# Side-chain substitutions in a nanobody against a Bacteroidales lipocalin-like protein

The target is a lipocalin-like domain-containing protein from Bacteroidales.

Target sequence: MVCMTWGCDKKWPINGNLDGYWQLMTVETKANGTKTDCHRMYMGIQLHMVELTDLGGNGYKSFFGEFSYDEDQDIVIIKNLKGKNATSDDGQLAAIPDLNPYGINAQETVFKVVKADGKALILESDYARLTLRSF

Starting nanobody, numbered sequentially along the chain: QVQLVESGGGLVQAGGSLRLSCAASGRNFSGYSFGWFRQAPGKEREFVAVVGPSESSTDYAHSVKGRFTISRDNAKNTVYLQMNSLKPEDTAVYYCAVSDSARFMFMFGYWGQGTQVTVSS

Predicted complex (target, then binder):
């Protein structure tokens, strides 16, 4: 009971400590344990949306898609990622190799939330462990 | 100081139309994305539509696609939502939003106070 007003309802943010802007710091792939230091790459989480953005000039594409957080199981689902610049591309999903720099190798990816304290975010799937810091 | 002010809400019969407007002030947002969101009582705020800096860069929630059209007028720093074929389930407070920066298209940091849309059966 932290809200004392008549107008207080569950508007913002709905993802708890996961909501907001995150800099992707490292991607560690599980197959061989390769850990990649990322340069100015970002994940934005807001409502039921996720955005993956390359602002580092790395030559990667940028994407948006669906985000859901199951607080009871402490898992995240990211799916239906599409390129941000496609104006006529309704429903055309991103090519998997274009998602690999962000630590994603499937059209639907389930992440366990390893850490989410508002400053650090660690997400782990069968493919990769992503370390993010608040931006 | 950035302000977003929605207008155009009201009571309308099912099958009717409304046009929402959102005037932004305090900054030139021509390089930013605008979005519309809505929230019905007891529900989470949900995405409705977004338009990027290029007016042809749009996306819509599945539930409104084909019925709603987002547009923008950069000279007026204003975004619009044309809502046609309204249904009772479209009843909600509609919120205008602008992206936090020109670098993120779908991450919104500026929000209006909302305008009520009520669709009666």
């Amino acid at each position: 009971m932290v809200c004392m007003t008549w107008g207080c309802d569950k508007k913002w943010p709905i993802n708890g400590n996961l909501d907001g802007y995150w800099q992707l710091m490292t991607v560690e792939t599980k197959a061989n344990g390769t850990k990649t230091d990322c340069h100015r790459m970002y994940m934005g989480i807001q409502l039921h949306m996720v955005e993956l953005t390359d602002l580092g000039g790395n030559g990667y594409k940028s994407f948006f898609g669906e985000f859901s957080y199951d607080e009871d199981q402490d898992i995240v689902i990211i799916k239906n990622l599409k390129g941000k610049n496609a104006t006529s591309d309704d429903g055309q999903l991103a090519a998997i190799p274009d998602l690999n720099p962000y630590g994603i190798n499937a059209q639907e990816t389930v992440f366990k939330v390893v850490k989410a304290d508002g400053k650090a975010l660690i997400l782990e799937s069968d493919y990769a462990r992503l370390t993010l810091r608040s931006f | 100081q950035v302000q977003l002010v929605e207008s155009g809400g009201g009571l309308v019969q099912a099958g009717g139309s409304l046009r929402l407007s959102c005037a932004a002030s305090g900054r030139n947002f021509s390089g930013y994305s605008f979005g519309w969101f809505r929230q019905a009582p007891g529900k989470e705020r949900e995405f409705v539509a977004v338009v990027g800096p290029s007016e042809s860069s749009t996306d819509y929630a599945h539930s409104v696609k084909g019925r709603f059209t987002i547009s923008r007028d950069n000279a007026k720093n204003t975004v619009y939502l044309q809502m046609n074929s309204l249904k009772p389930e479209d009843t909600a407070v509609y919120y205008c939003a602008v992206s936090d920066s020109a670098r993120f298209m779908f991450m919104f940091g500026y929000w209006g106070q909302g305008t009520q849309v009520t669709v009666s059966s």

All structures and outcomes here are model predictions, untested by experiment.

## F108I

The binder's Phe108, in CDR3, hydrogen-bonds through its backbone to the target's Gln46. Would the F108I mutant lose grip on the target?

Yes, its predicted grip loosens, and the starting design remains the current lead. The mutant cannot be placed reliably. Isoleucine has the same backbone groups, so the cause may be the missing ring or the effect of a β-branched side chain on the loop.

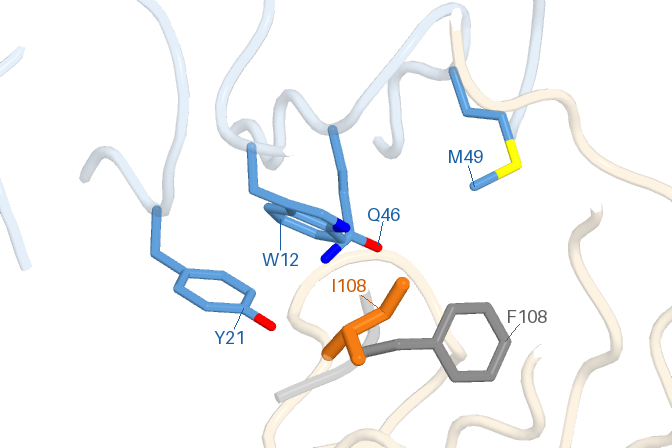
F108I overlaid on the earlier pose near target Trp12, Tyr21, Gln46 and Met49, with the old side chain gray, the new one orange and target residues blue. Dashes in these pictures mark polar contacts in a single prediction; a bond that most other predictions lack is treated as absent in the text.

## F104H and M107N

In CDR3, Phe104 lies against the target's Tyr21, Tyr42, Glu51, Thr53, Leu55 and Phe135, while Met107 meets its Tyr21, Gly44, Ile45, Gln46 and Glu51. What would you expect from F104H with M107N?

Expect weaker binding, probably, so neither is kept. No dependable binding arrangement emerges. Both substitutions put polar groups where hydrophobic ones sat, a plausible cost that cannot be divided between them.

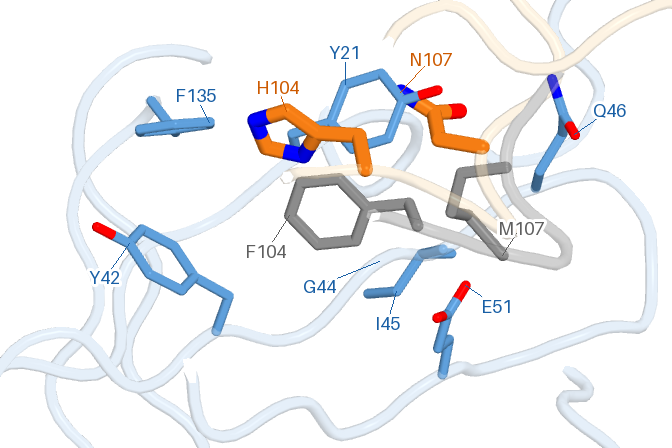
F104H and M107N overlaid on the earlier pose, with target Tyr21, Tyr42, Gln46 and Phe135.

## D59S and F106R

Asp59 in CDR2 touches the target's Phe64. Phe106 in CDR3 touches the target's Phe64 and Lys84, and its backbone hydrogen-bonds to Glu51. Would ordering D59S with F106R give a better binder?

Yes, a better predicted binder, which becomes the current lead. Ser59 meets the target's Thr87 and bonds to its Ser88 backbone, while the binder's Tyr60 gains a backbone bond to Ser88. Arg106 keeps the Glu51 and Phe64 contacts. A small, neutral serine may let CDR2 settle closer, but either substitution could be responsible.

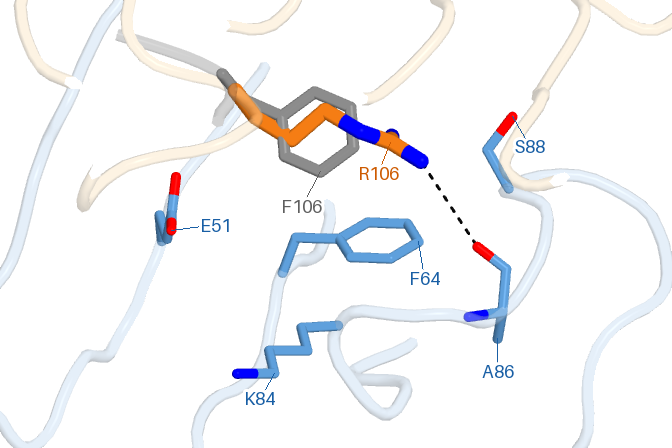
F106R with target Glu51, Phe64, Lys84, Ala86 and Ser88.

## R106S and G109R

Arg106 holds the target's Glu51 and Phe64, whereas Gly109, also in CDR3, only grazes its Trp6. Would you call the mutant with R106S and G109R stronger or weaker?

Much weaker, by prediction, and both are discarded. The model cannot settle on a bound position. Serine may be too short to cover Phe64, or arginine may crowd the space around glycine.

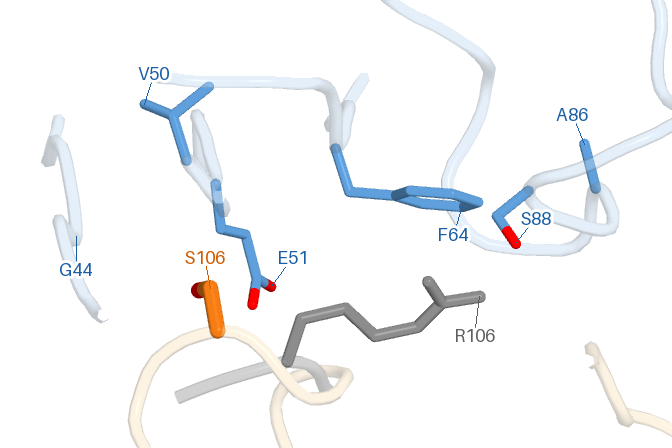
R106S overlaid on the earlier pose, with target Glu51, Phe64, Ala86 and Ser88.

## G52L

Gly52 in CDR2 has no lasting contact with the target. Does G52L give the target a stronger partner than the current lead?

Yes, a stronger predicted partner, and Leu52 is carried forward. It reaches the target's Asn85, and the binder's Arg106 gains a hydrogen bond to the target's Lys84 backbone. Leucine may fill spare room beside this target loop or steady CDR2, since it is less flexible than glycine.

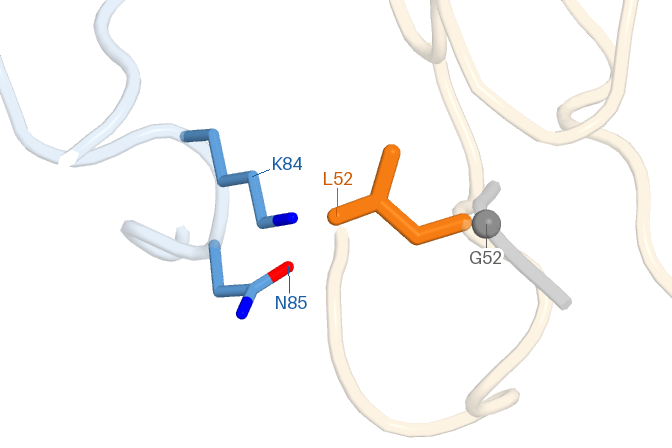
G52L with target Lys84 and Asn85.

## R103W and F104H

Arg103 in CDR3 touches the target's Leu55 and sits near its Arg40, a like charge. Phe104 occupies the patch lined by the target's Tyr21, Tyr42 and Phe135. In the model, does R103W with F104H tighten or loosen the complex?

It loosens the modelled complex, so the current lead stands. Trp103 takes over the target's Tyr42, Thr53, Leu55 and Phe135, while His104 retains only Tyr21, now with a hydrogen bond. The binder's Leu52 loses Asn85. Removing the charge repulsion apparently cannot pay for this rearrangement, though neither substitution is isolated.

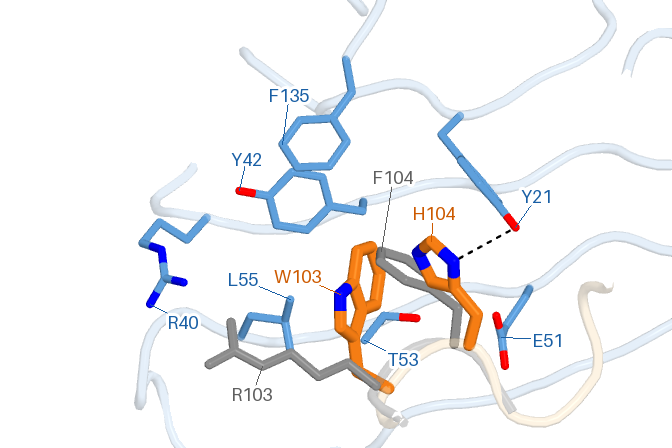
R103W and F104H with target Tyr21, Arg40, Tyr42, Leu55 and Phe135.

## M107H

Met107 stretches along the target's Tyr21, Gly44, Ile45 and Gln46. Would the M107H mutant lose grip?

Yes, its computed grip loosens, and methionine stays. His107 misses Ile45 and the binder's Phe104 loses Glu51, although framework Lys65 gains a bond to the target's Ser88 backbone. A flexible, nonpolar chain probably fits over the target's glycine better than a rigid, polar ring.

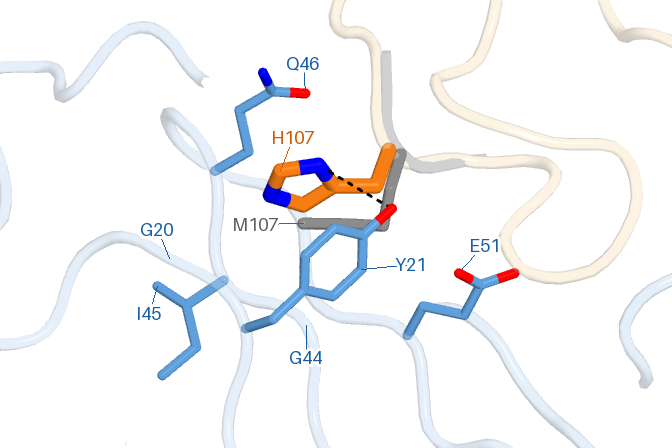
M107H with target Tyr21, Gly44, Ile45 and Gln46.

## T58H and R106F

Thr58 in CDR2 forms a backbone-to-backbone bond with the target's Ser88. Arg106 now touches the target's Met49 and Phe64 and bonds to Glu51 and the backbones of Lys84 and Ala86. What would you expect from T58H with R106F?

Expect roughly unchanged binding; the pair is not adopted. His58 merely brushes the target's Ser88 and Asp89, and Leu52 loses Asn85. Phe106 keeps the backbone bond and lies against Glu51, Phe64 and Lys84. Ring packing may offset the lost hydrogen bonds, though T58H clouds the comparison.

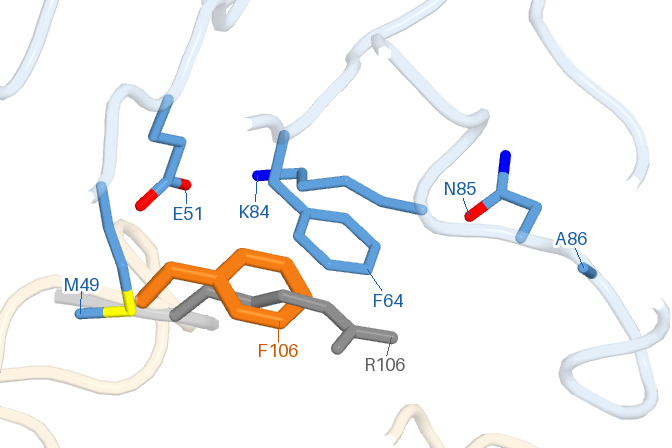
R106F with target Met49, Glu51, Phe64, Lys84 and Ala86.

## R106Y

Arg106 still spans the target's Met49, Phe64 and Lys84 loop, with its backbone bonded to Glu51. Would ordering R106Y give a better binder?

Yes, a better one in the prediction, and it becomes the current lead. Tyr106 keeps the backbone bond and rests against the target's Glu51, Phe64 and Lys84. Leu52 loses Asn85, but the binder's Ser59, Met105 and Phe108 gain contacts with Phe64, Lys84 and Met49, respectively. A ring with a polar tip may suit this mix of aromatic and charged neighbours, although no hydroxyl bond appears.

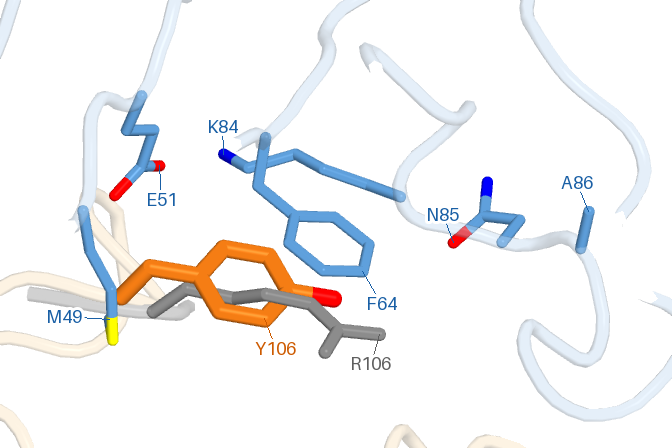
R106Y with target Met49, Glu51, Phe64 and Lys84.

## F108I revisited

Phe108 now touches the target's Met49 as well as bonding to its Gln46. In this setting, would you call F108I stronger or weaker?

Far weaker, as modelled, so phenylalanine stays. Again the mutant has no reliable placement. A loss in both backgrounds suggests that hydrophobicity alone is insufficient here and that side-chain shape matters.

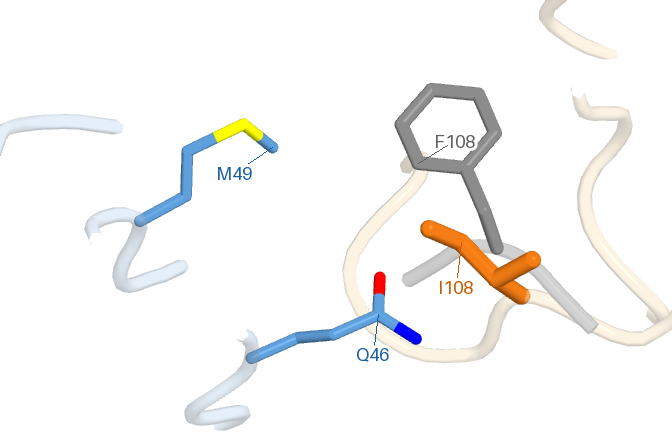
F108I overlaid on the earlier pose, with target Gln46 and Met49.

## F108K and G109D

Phe108 contacts the target's Gln46 and Met49, while Gly109 has no persistent partner. Does F108K with G109D give the target a stronger partner?

No, a much weaker one is predicted, and both are dropped. The bound arrangement is too uncertain to read. Losing the ring again may be enough, but the new charges could also disturb the loop.

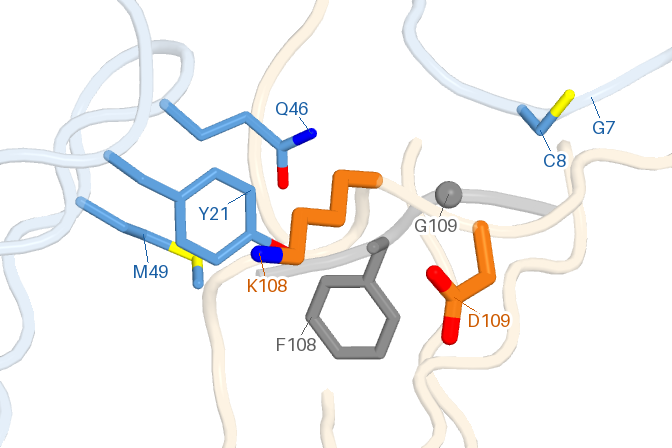
F108K and G109D overlaid on the earlier pose, with target Gly7, Cys8, Gln46 and Met49.

## F104W

Phe104 is surrounded by the target's Tyr21, Tyr42, Glu51, Thr53, Leu55 and Phe135. Does F104W tighten or loosen the complex?

Neither; the modelled complex is about as tight, and phenylalanine is retained. Trp104 gives up Leu55, adds the target's Met43 and Gly44, and keeps the rest. The patch seems to accept a larger hydrophobic ring without rewarding it.

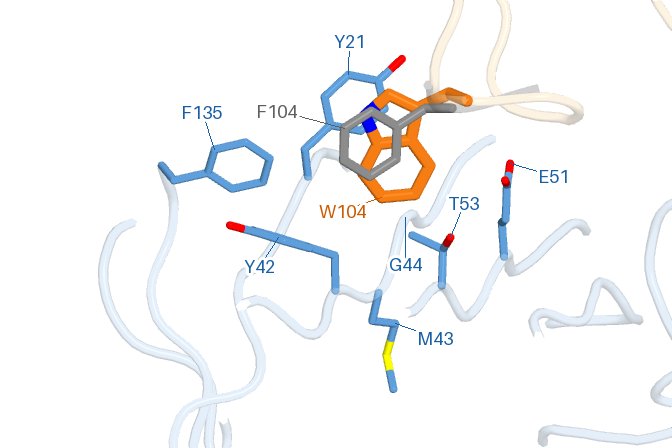
F104W with target Tyr21, Tyr42, Met43, Gly44 and Phe135.

## G109A

Gly109 makes no regular contact with the target. Would the G109A mutant lose grip?

No, its predicted grip stays about the same, and the current lead is unchanged. Ala109 finds no steady partner either. A methyl group appears to fit, which leaves open whether larger or charged residues would.

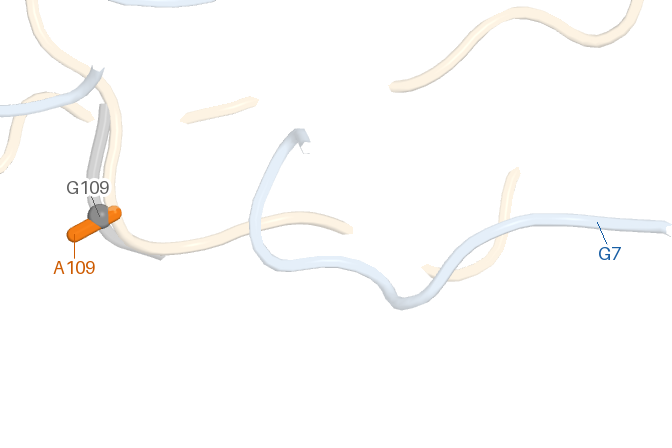
G109A with target Gly7.

## D100W

Asp100 in CDR3 touches and hydrogen-bonds to the target's Tyr21. What would you expect from D100W?

Expect weaker binding, most likely, so aspartate stays. Trp100 preserves both interactions, but the binder's Phe104 loses its contact with Tyr21. The bulky indole may disturb a well-placed neighbour while adding no new partner.

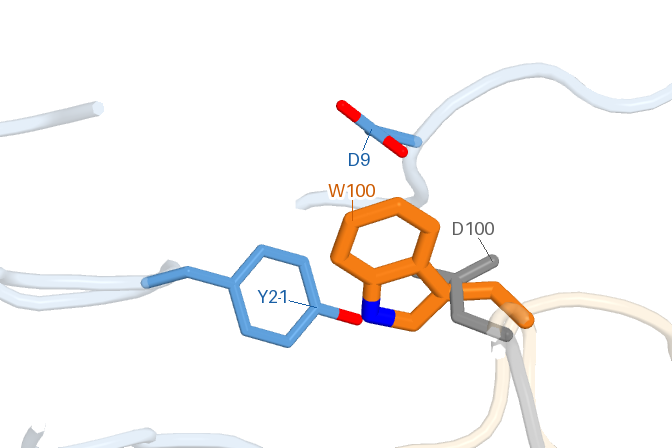
D100W with target Asp9 and Tyr21.

## M105Q

Met105 in CDR3 bonds through its backbone to the target's Glu51 and leans on its Lys84. Would ordering M105Q give a better binder?

No, an equivalent one by prediction, and it is not kept. Gln105 retains the Glu51 bond but loses Lys84, while the binder's Tyr110 picks up the target's Gly7. This position probably contributes mainly through its backbone.

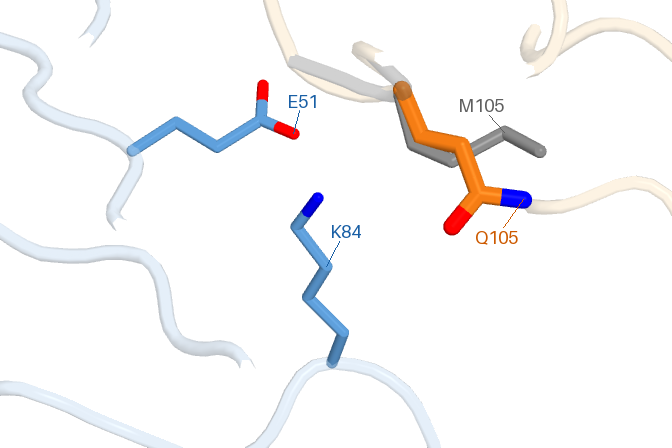
M105Q with target Glu51 and Lys84.

## S56V

Ser56 in CDR2 only skims the target's Thr87. Would you call S56V stronger or weaker?

Neither; predicted binding is comparable, and serine remains. Val56 is just as marginal a neighbour of Thr87, so its added hydrophobic surface presumably goes unused.

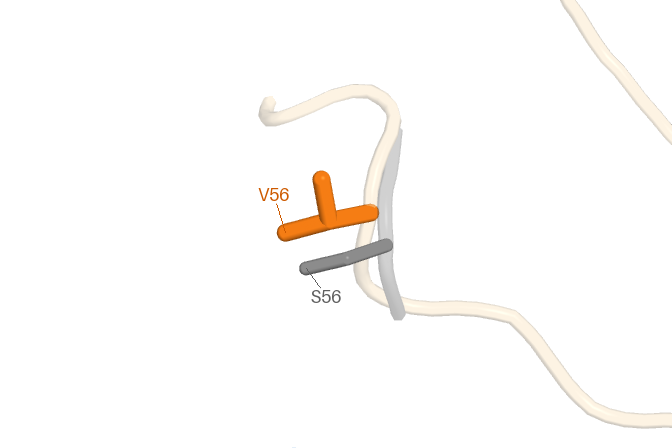
S56V, with no target residue near enough to draw.

## F104N

Phe104 still covers the target's Tyr21, Tyr42, Glu51, Thr53, Leu55 and Phe135. Does F104N give the target a stronger partner?

No, a far weaker one in the model, so it is set aside. Asn104 keeps only Tyr21, to which it hydrogen-bonds. The binder's Ser57, Thr58 and Tyr60 form new bonds around the target's Ala86 and Asp89, yet these apparently cannot make up for vacating the hydrophobic patch.

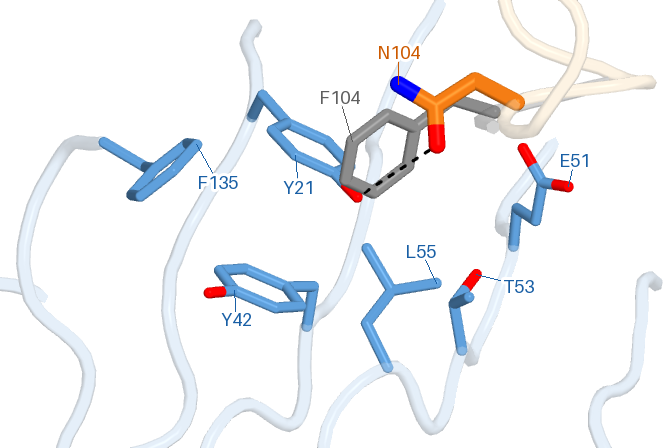
F104N with target Tyr21, Tyr42, Thr53, Leu55 and Phe135.

## The resulting design and the target's preferences

The best design overall carries G52L, D59S and F106Y, the last reached by way of arginine. It is predicted to bind far better than the starting nanobody, with a confidently modelled interface.

Its sequence: QVQLVESGGGLVQAGGSLRLSCAASGRNFSGYSFGWFRQAPGKEREFVAVVLPSESSTSYAHSVKGRFTISRDNAKNTVYLQMNSLKPEDTAVYYCAVSDSARFMYMFGYWGQGTQVTVSS

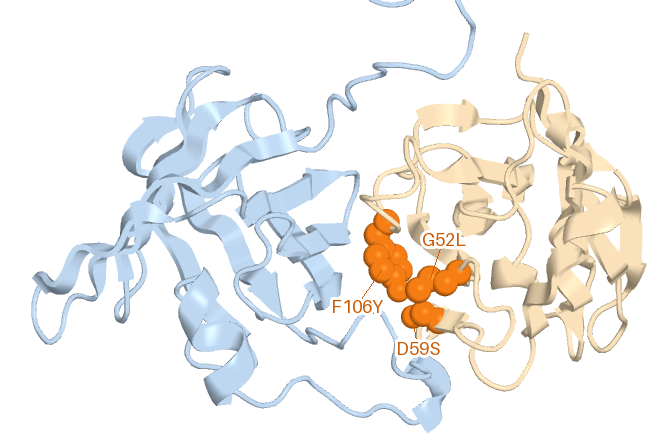
The final complex, with the target pale blue, the binder pale orange and side chains that differ from the start as orange spheres.

The predictions favor an interface carried by CDR3, with the backbone of binder residues 105 and 106 bonded to the target's Glu51 and that of 108 to its Gln46. They favor phenylalanine or tryptophan at 104, against the target's Tyr21, Tyr42 and Phe135, and tyrosine at 106, beside its Phe64 and Lys84. Methionine suits 107, phenylalanine suits 108, and compact aspartate suits 100.

In CDR2, leucine is favored over glycine at 52, although its Asn85 contact does not persist, and Ser59 is supported only as part of a pair. Binder positions 56, 105 and 109 tolerate the modest changes tried. Framework residues Phe37, Glu44, Arg45, Phe47 and Trp111 cover the target's Trp12, Ile14, Leu47, His48 and Met49, but were never varied.

The predictions argue against polar replacements at 104 or 107, removing the ring at 108 and placing tryptophan at 100. On this target, they favor preserving broad hydrophobic contact over trading it for hydrogen bonds.